Reshaping a minibinder against glycine cleavage system protein H

The target is glycine cleavage system protein H from Bombilactobacillus: MADKTEEQYFWQEKLDNQHIRLGLNSAGQDEVGEVSFVDFPDDLKEVQAGDPIVSVEGAKSVTELESPIAGHVAKVNVDLLDHPEKINNDNHNDNWVIELY

The starting design is an 88-residue minibinder: NLPLSKKEKKELEKEMAIAIGFPEVVEMFEEMTGEPPSEDEKEEILKMMQEHSNRFLYLYKNLDNPVQAEMMEELMISVIEKVLEAFQ

Predicted structure:
Amino acid sequence: MADKTEEQYFWQEKLDNQHIRLGLNSAGQDEVGEVSFVDFPDDLKEVQAGDPIVSVEGAKSVTELESPIAGHVAKVNVDLLDHPEKINNDNHNDNWVIELY
Amino acid sequence: NLPLSKKEKKELEKEMAIAIGFPEVVEMFEEMTGEPPSEDEKEEILKMMQEHSNRFLYLYKNLDNPVQAEMMEELMISVIEKVLEAFQ
């Protein structure tokens, strides 16, 4: 549980407005593999470290990924719901998951 | 006697979210442009909402949350802008 939520699977990027974006780094992308489906928990408003923030279905398995940090939810990358393959993209503007503040 | 599959339930929910959201997009179109959409523009709005059906469903299910409500408004604006671009 804690190992799946650790920073080892997520990049963190501080935006100009001081929000923090989280997305899968290469290790997280390797963990989930080729992705066919992405989902987000309902009613995301505030998260603690260890709270689920995204579920990913791929060739390997269904993986529930947990936040490495606490924060208030500014938005989630809903584009992944219709274009789940972008989560494995190299571009942080495409592969981000959640933005916290 | 057979319950709907998980996929069939999700497809029905997407259809419902789009049906409920469509009048809202039409109203917003009129607010943004000063005119209601034509029948051809309405058809394109519906098509684009169907193309974004997973994100419309997620946001519709979470409208009581102001974070998701703001994202829904942004999505509706995005649909309208693409429709206007398509019809020049």
């Amino acid at each position: 549980m804690a190992d799946k939520t650790e920073e080892q699977y997520f990049w963190q990027e501080k935006l100009d407005n001081q929000h923090i974006r989280l997305g899968l780094n290469s290790a997280g992308q390797d963990e989930v593999g080729e992705v066919s489906f992405v989902d987000f928990p309902d009613d995301l408003k505030e998260v603690q470290a260890g709270d689920p923030i995204v579920s990913v279905e791929g060739a390997k398995s269904v993986t529930e990924l947990e936040s490495p940090i606490a924060g208030h939810v500014a938005k989630v990358n809903v584009d992944l719901l219709d274009h789940p393959e972008k989560i494995n993209n190299d571009n942080h503007n495409d592969n981000w998951v959640i933005e916290l503040y | 006697n057979l319950p709907l599959s998980k996929k069939e339930k999700k497809e029905l929910e997407k259809e419902m979210a789009i049906a409920i959201g469509f009048p809202e997009v039409v109203e917003m179109f009129e607010e943004m442009t000063g005119e209601p959409p034509s029948e051809d523009e309405k058809e394109e709005i519906l098509k684009m909402m169907q193309e974004h059906s997973n994100r419309f469903l997620y946001l519709y299910k979470n409208l009581d949350n102001p974070v998701q409500a703001e994202m829904m408004e942004e999505l509706m604006i995005s649909v309208i802008e693409k429709v206007l671009e398509a019809f020049q």

The site combines two stretches of the target, roughly Phe37 to Lys45 and Val73 to His83. Hydrophobic side chains (Phe40, Leu44, Val76, Val78, Leu81) lie among acidic ones (Asp42, Asp43, Asp79, Asp82), facing the binder's second and third helices and the loop between them. All structures and changes in binding here come from computer prediction, with nothing measured in the lab. Every replacement is in the binder, and each mutant is compared with the working design, the best so far.

The first mutant is Gln68→Phe, in the third helix, where glutamine hydrogen-bonds to the backbone of target Leu44. The resulting complex is predicted to hold together far more tightly. The ring rests against target Leu44 and Val76, and binder Asn65 gains contact with target Lys45. Covering these greasy side chains is probably worth more than an exposed hydrogen bond. This becomes the working design.

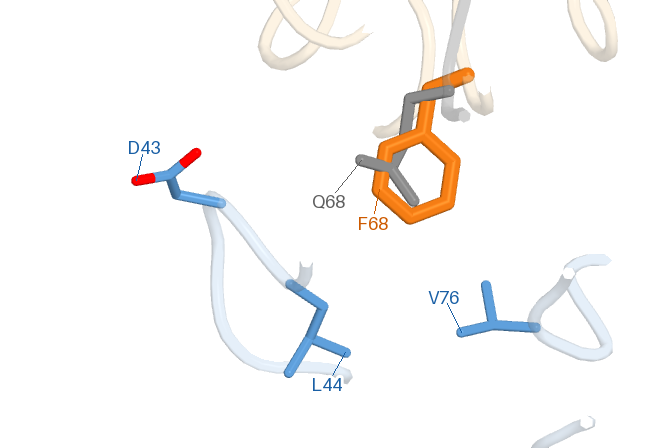
Gln68→Phe near target Asp43, Leu44 and Val76, with the old side chain gray, the new one orange and target residues blue. Here and below, any dashes link polar atoms that lie close in one sampled model; the discussion ignores those that don't recur across predictions.

Next come His52→Asn and Arg55→Gln, in the second helix. His52 grazes target Asp82, while Arg55 lies against target Val78 and forms salt bridges with Asp79 and Asp82. In a word, the prediction is better. Gln55 still meets all three and hydrogen-bonds to Asp82, while Asn52 stays peripheral. A well-fitting neutral side chain may serve better than exposed salt bridges, though neither replacement is tested alone. Both are carried forward.

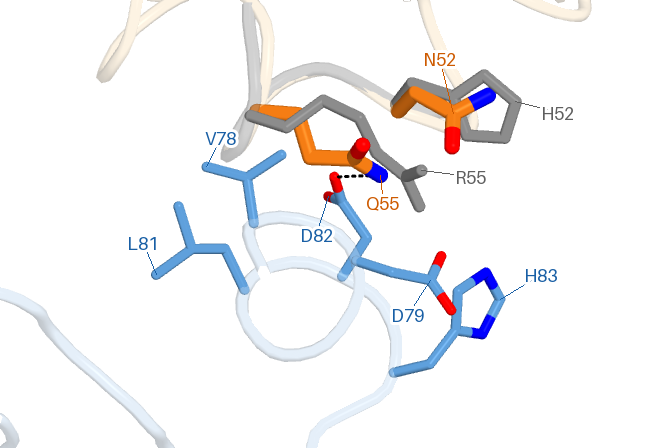
Arg55→Gln and His52→Asn beside target Val78, Asp79, Leu81, Asp82 and His83.

Gln55→Lys alters that same position, together with Met71→Phe, where methionine lies across target Val76 and Val78. This variant is modelled as a badly compromised binder. Lys55 makes a salt bridge with target Asp79 but lacks the side-chain hydrogen bond to Asp82. Phe71 meets target Lys75 instead of the valines, and binder Leu59 loses target Val78. The added charge apparently cannot make up for these losses.

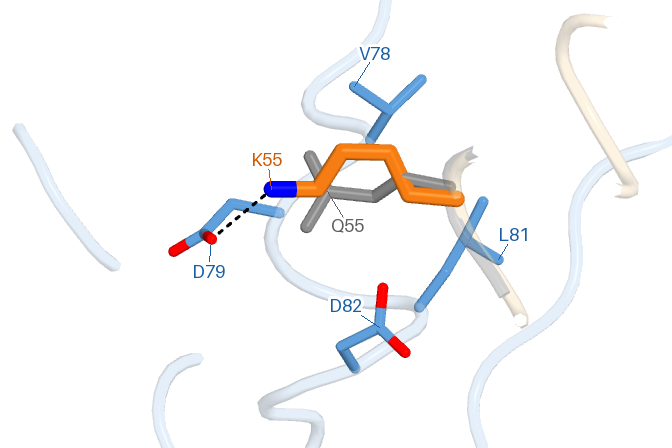
Gln55→Lys with target Val78, Asp79, Leu81 and Asp82.

Val67→Ala shortens a residue that brushes target Val73 and Ala74, and Phe68→Lys replaces the ring on target Leu44 and Val76. The complex is expected to be much weaker. Lys68 hydrogen-bonds to the Leu44 backbone, as glutamine once did, and binder Asn62 loses its bond to target Asp42. Since Val67 touches so little, the uncovered hydrophobic patch is the likelier cause.

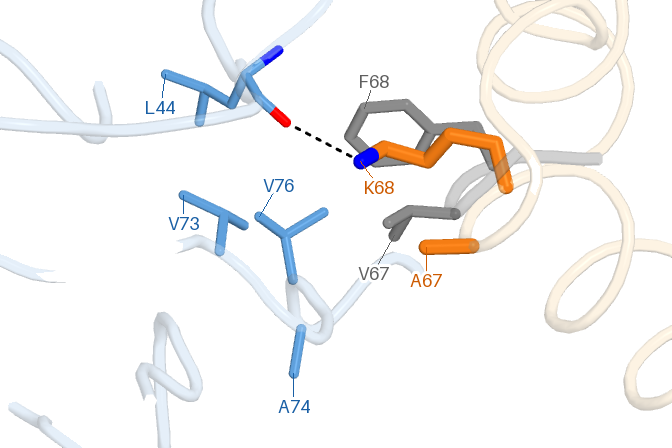
Phe68→Lys and Val67→Ala with target Leu44, Val73, Ala74 and Val76.

Another mutant combines Asn52→Thr, Gln55→Asn, Val67→Leu and Phe68→Met. Asn52 and Val67 make only glancing contacts, whereas Gln55 bonds to target Asp82 and Phe68 covers target Leu44 and Val76. The computed verdict is far worse. Leu67 gains contact with target Val73 through Lys75, but Met68 only skims its patch and the shorter Asn55 no longer reaches Asp79. Hydrophobicity alone may be insufficient at position 68, though the blame cannot be divided.

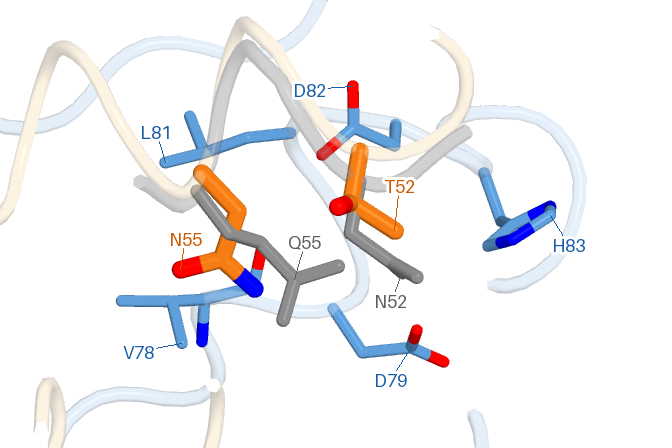
Gln55→Asn and Asn52→Thr with target Val78, Asp79, Leu81, Asp82 and His83.

Glu31→Lys and Thr33→Val change first-helix residues with no lasting target contact. They accompany Phe68→Lys and Met71→Gln, whose old side chains share target Val76. The variant is predicted to be a severely impaired binder. Gln71 lies against target Lys75 and hydrogen-bonds to the Val76 backbone, while Lys68 makes only faint contacts and binder Asn62 again loses its bond to target Asp42. Removing the ring is the natural suspect.

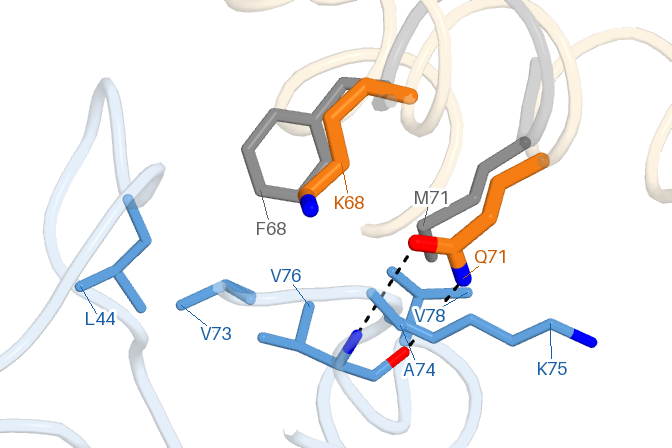
Met71→Gln and Phe68→Lys with target Leu44, Val73 through Val76, and Val78.

Tyr58→Leu and Phe68→Leu exchange both aromatic rings for leucine. Tyr58 nestles among target Phe40, Val78 and Leu81 and hydrogen-bonds to the backbone of Pro41, while Phe68 covers Leu44 and Val76. Predicted binding is far looser. The binder's placement becomes too uncertain to read any contacts. Leucine is smaller and has no hydroxyl, so it plausibly underfills one or both sites.

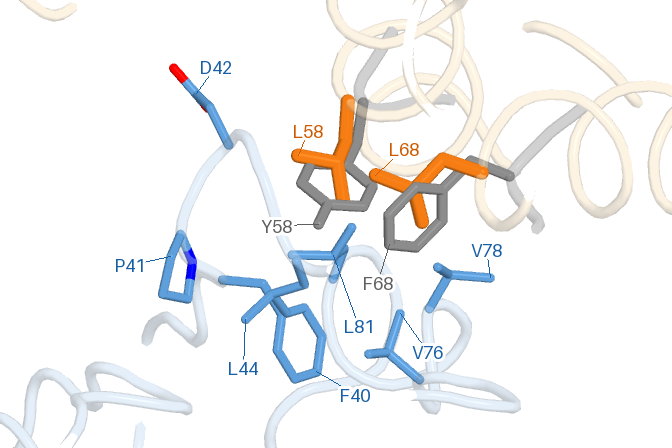
Tyr58→Leu and Phe68→Leu with target Phe40, Pro41, Asp42, Leu44, Val76, Val78 and Leu81.

Glu51→Lys, Asn54→Tyr, Gln55→Asn and Glu74→Asp arrive together. The glutamates brush target Asp82 and Lys75 respectively, Asn54 hydrogen-bonds to Asp82 and the Leu81 backbone, and Gln55 also bonds to Asp82. Summed up, the forecast is much worse. Positions 54 and 55 both lose their side-chain hydrogen bonds. Binder Lys6 and Lys10 gain salt bridges with target Asp39, which seemingly cannot replace the polar network around Asp82.

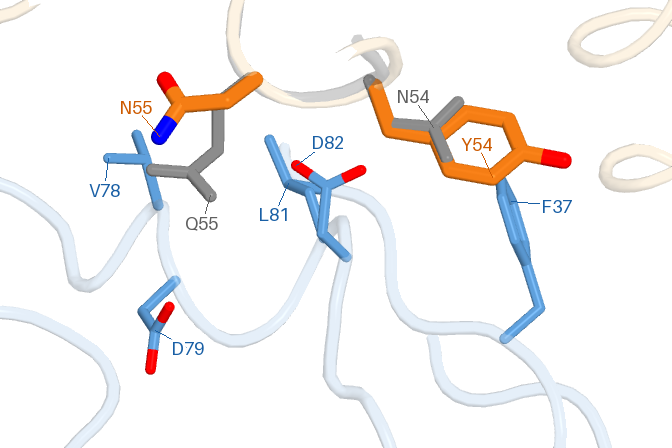
Gln55→Asn and Asn54→Tyr with target Phe37, Val78, Asp79, Leu81 and Asp82.

Asn52→Pro changes a residue skirting target Asp82 and His83, and Gln55→Ser shortens the one spanning Val78, Asp79 and Asp82. The variant behaves as a far poorer binder in the prediction. Ser55 hydrogen-bonds to target Asp82 and the Val78 backbone but covers less surface. Glutamine's reach may therefore matter, although proline, lacking a backbone NH, could also strain the helix.

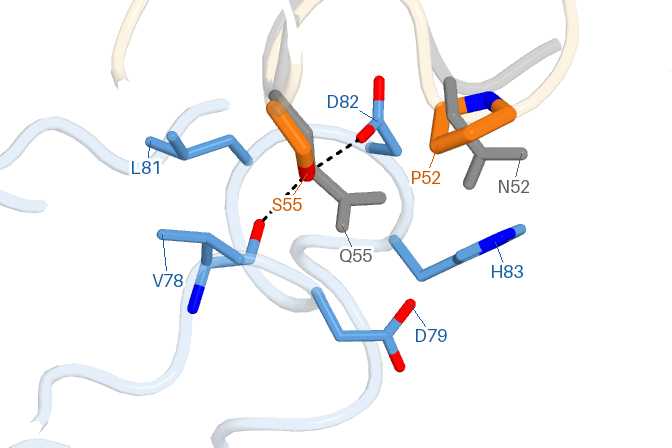
Gln55→Ser and Asn52→Pro with target Val78, Asp79, Leu81, Asp82 and His83.

Asn52→Ser, Gln55→Lys, Asn65→Gln and Phe68→Trp revisit three familiar positions and add the loop, where Asn65 bonds to the backbone of target Leu44 and leans on Lys45. The modelled complex is much less tight. Gln65 loses that bond, Trp68 keeps target Val76 but leaves Leu44, and Lys55 again gains a salt bridge to Asp79 while losing the side-chain bond to Asp82. The bigger ring may fit poorly, but any of these losses could contribute.

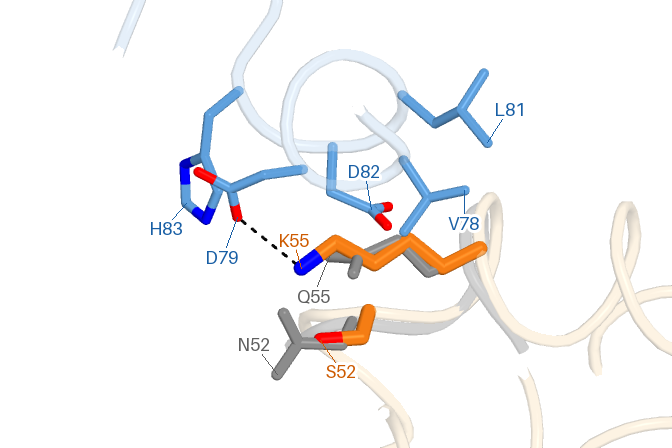
Gln55→Lys and Asn52→Ser with target Val78, Asp79, Leu81, Asp82 and His83.

Lys10→Leu and Val67→Ile alter residues in light contact with the target, at Phe37 and at Val73 and Ala74 respectively. The one-word prediction is neutral. Leu10 has no lasting contact and Ile67 touches as lightly as valine, so neither probably carries much load. The working design stays.

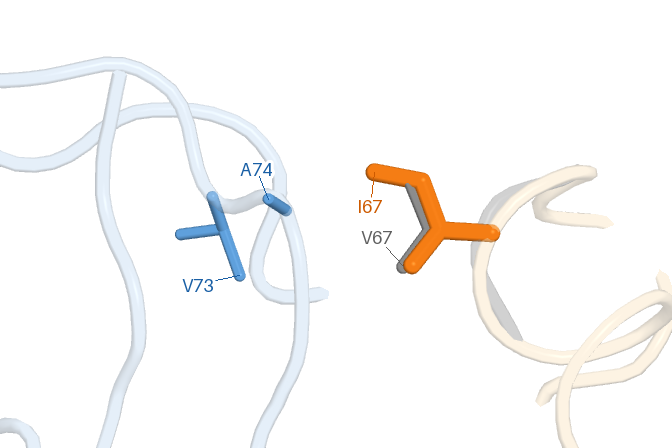
Val67→Ile beside target Val73 and Ala74.

Asn52→Tyr enlarges the residue bordering target Asp82 and His83, and Asp64→Asn removes a negative charge close to target Asp43. The variant is computed to be a weaker binder. Tyr52 makes the same faint contacts, and Asn64 makes no steady ones. Relieving repulsion would ordinarily help, so the contacts leave this result unexplained.

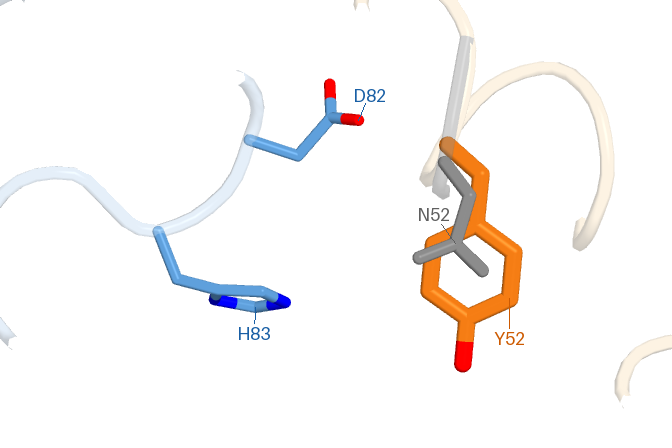
Asn52→Tyr beside target Asp82 and His83.

Asn54→His changes a hydrogen-bonding partner of target Leu81 and Asp82, while Leu59→Ala trims a side chain resting on target Val78. The complex is expected to be about as tight as before. His54 keeps the Leu81 bond, reaches target Phe37, and bonds to Asp39 and the Val38 backbone. Ala59 and binder Tyr58 both lose target Val78, and binder Gln55 shifts toward Leu81. Gains and losses may cancel, and the mutant is not kept.

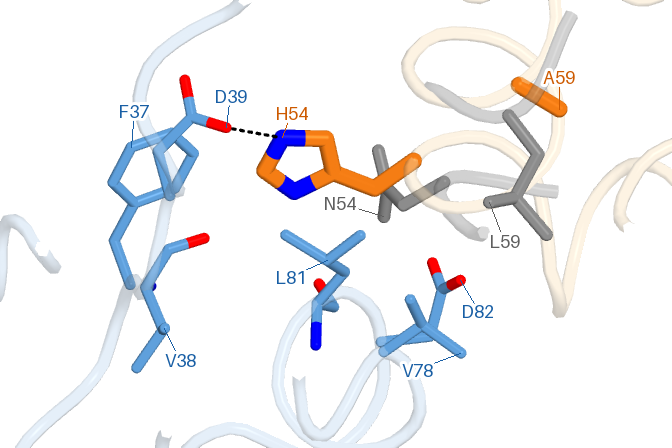
Asn54→His and Leu59→Ala with target Phe37, Val38, Asp39, Val78, Leu81 and Asp82.

Glu31→Lys, Thr33→Val and Met71→Gln return, now with Ser78→Lys. Of the old residues, only Met71 steadily touches the target, at Val76 and Val78. Here the computed answer is better. Gln71 again meets target Lys75 and bonds to the Val76 backbone, the only direct gain, though the others could act through charge or helix stability. Three of these replacements previously fared badly alongside Phe68→Lys, which strengthens the case against that lysine. All four enter the working design.

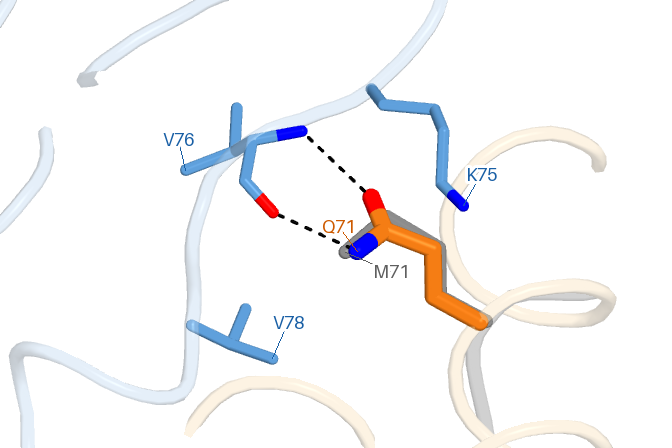
Met71→Gln with target Lys75, Val76 and Val78.

Lys10→Val replaces the residue grazing target Phe37, and Asn65→Pro the one bonded to the backbone of target Leu44. This variant is modelled as a less effective binder. Val10 loses its contact, while Pro65 keeps target Lys45 but cannot donate a hydrogen bond, and binder Phe68 slips off Leu44. Since leucine at position 10 seemed harmless, the loop change is the likelier cause.

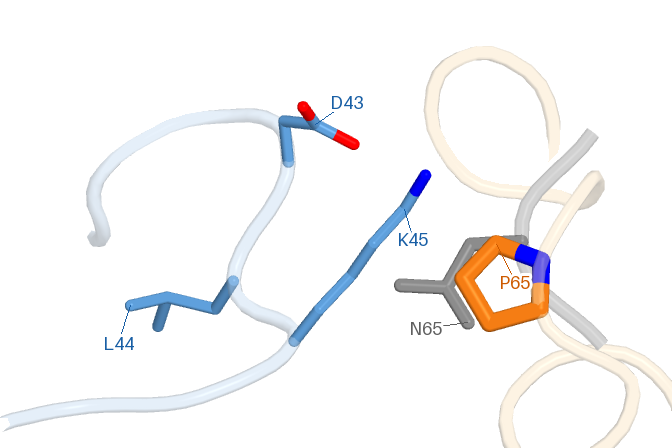
Asn65→Pro with target Asp43, Leu44 and Lys45.

Gln55→Tyr and Phe68→Leu replace the partner of target Asp82 and the ring over target Leu44 and Val76. The predicted complex binds far less tightly. Tyr55 lies against Val78 and Asp79 without a side-chain bond to Asp82, Leu68 only brushes its patch, and binder Leu59 loses target Val78. Both positions probably suffer.

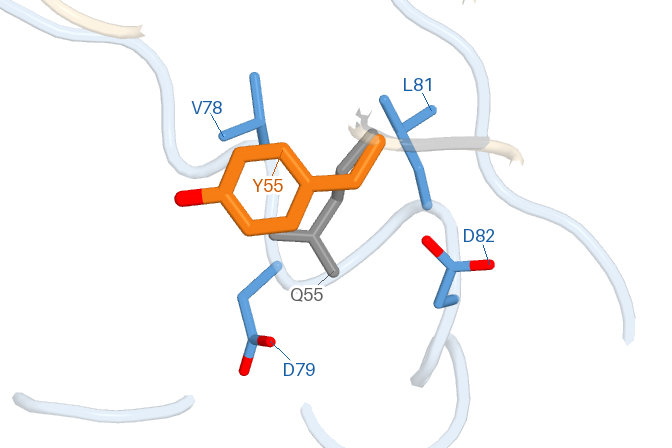
Gln55→Tyr with target Val78, Asp79, Leu81 and Asp82.

The best design overall carries Glu31→Lys, Thr33→Val, His52→Asn, Arg55→Gln, Gln68→Phe, Met71→Gln and Ser78→Lys. It is predicted to bind far better than the start, with a confidently modelled interface: NLPLSKKEKKELEKEMAIAIGFPEVVEMFEKMVGEPPSEDEKEEILKMMQENSNQFLYLYKNLDNPVFAEQMEELMIKVIEKVLEAFQ

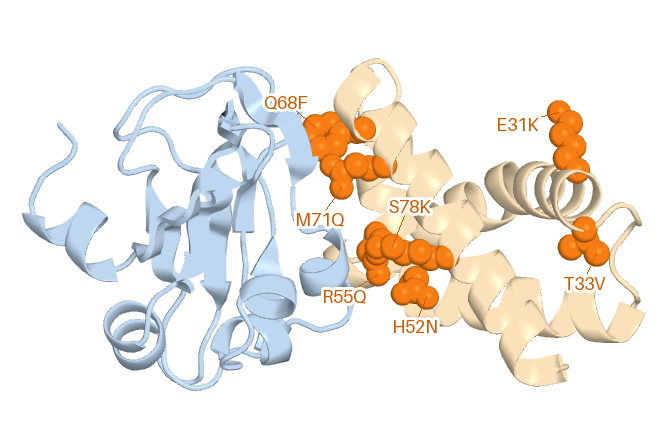
The whole final complex, with the target pale blue, the binder pale orange and side chains that differ from the start as orange spheres.

The predictions favor aromatic anchors surrounded by neutral hydrogen-bonding side chains. Phenylalanine at binder position 68, covering target Leu44 and Val76, has the clearest support. Tyr58 occupies the patch formed by target Phe40, Val78 and Leu81, though its role is never isolated. Around target Leu81 and Asp82, the models favor glutamine at 55 and asparagine at 54, with histidine a possible alternative there. Binder Asn62 and Asn65 fasten the target loop from Asp42 to Lys45, Gln71 suits the backbone of target Val76, and binder Glu74 pairs with target Lys75.

The predictions argue against lysine, leucine, methionine or tryptophan at 68, against lysine, asparagine, serine or tyrosine at 55, and against proline at 65, although each appears only alongside other replacements. Despite this target's many aspartates, the models reward a close fit more reliably than an extra salt bridge.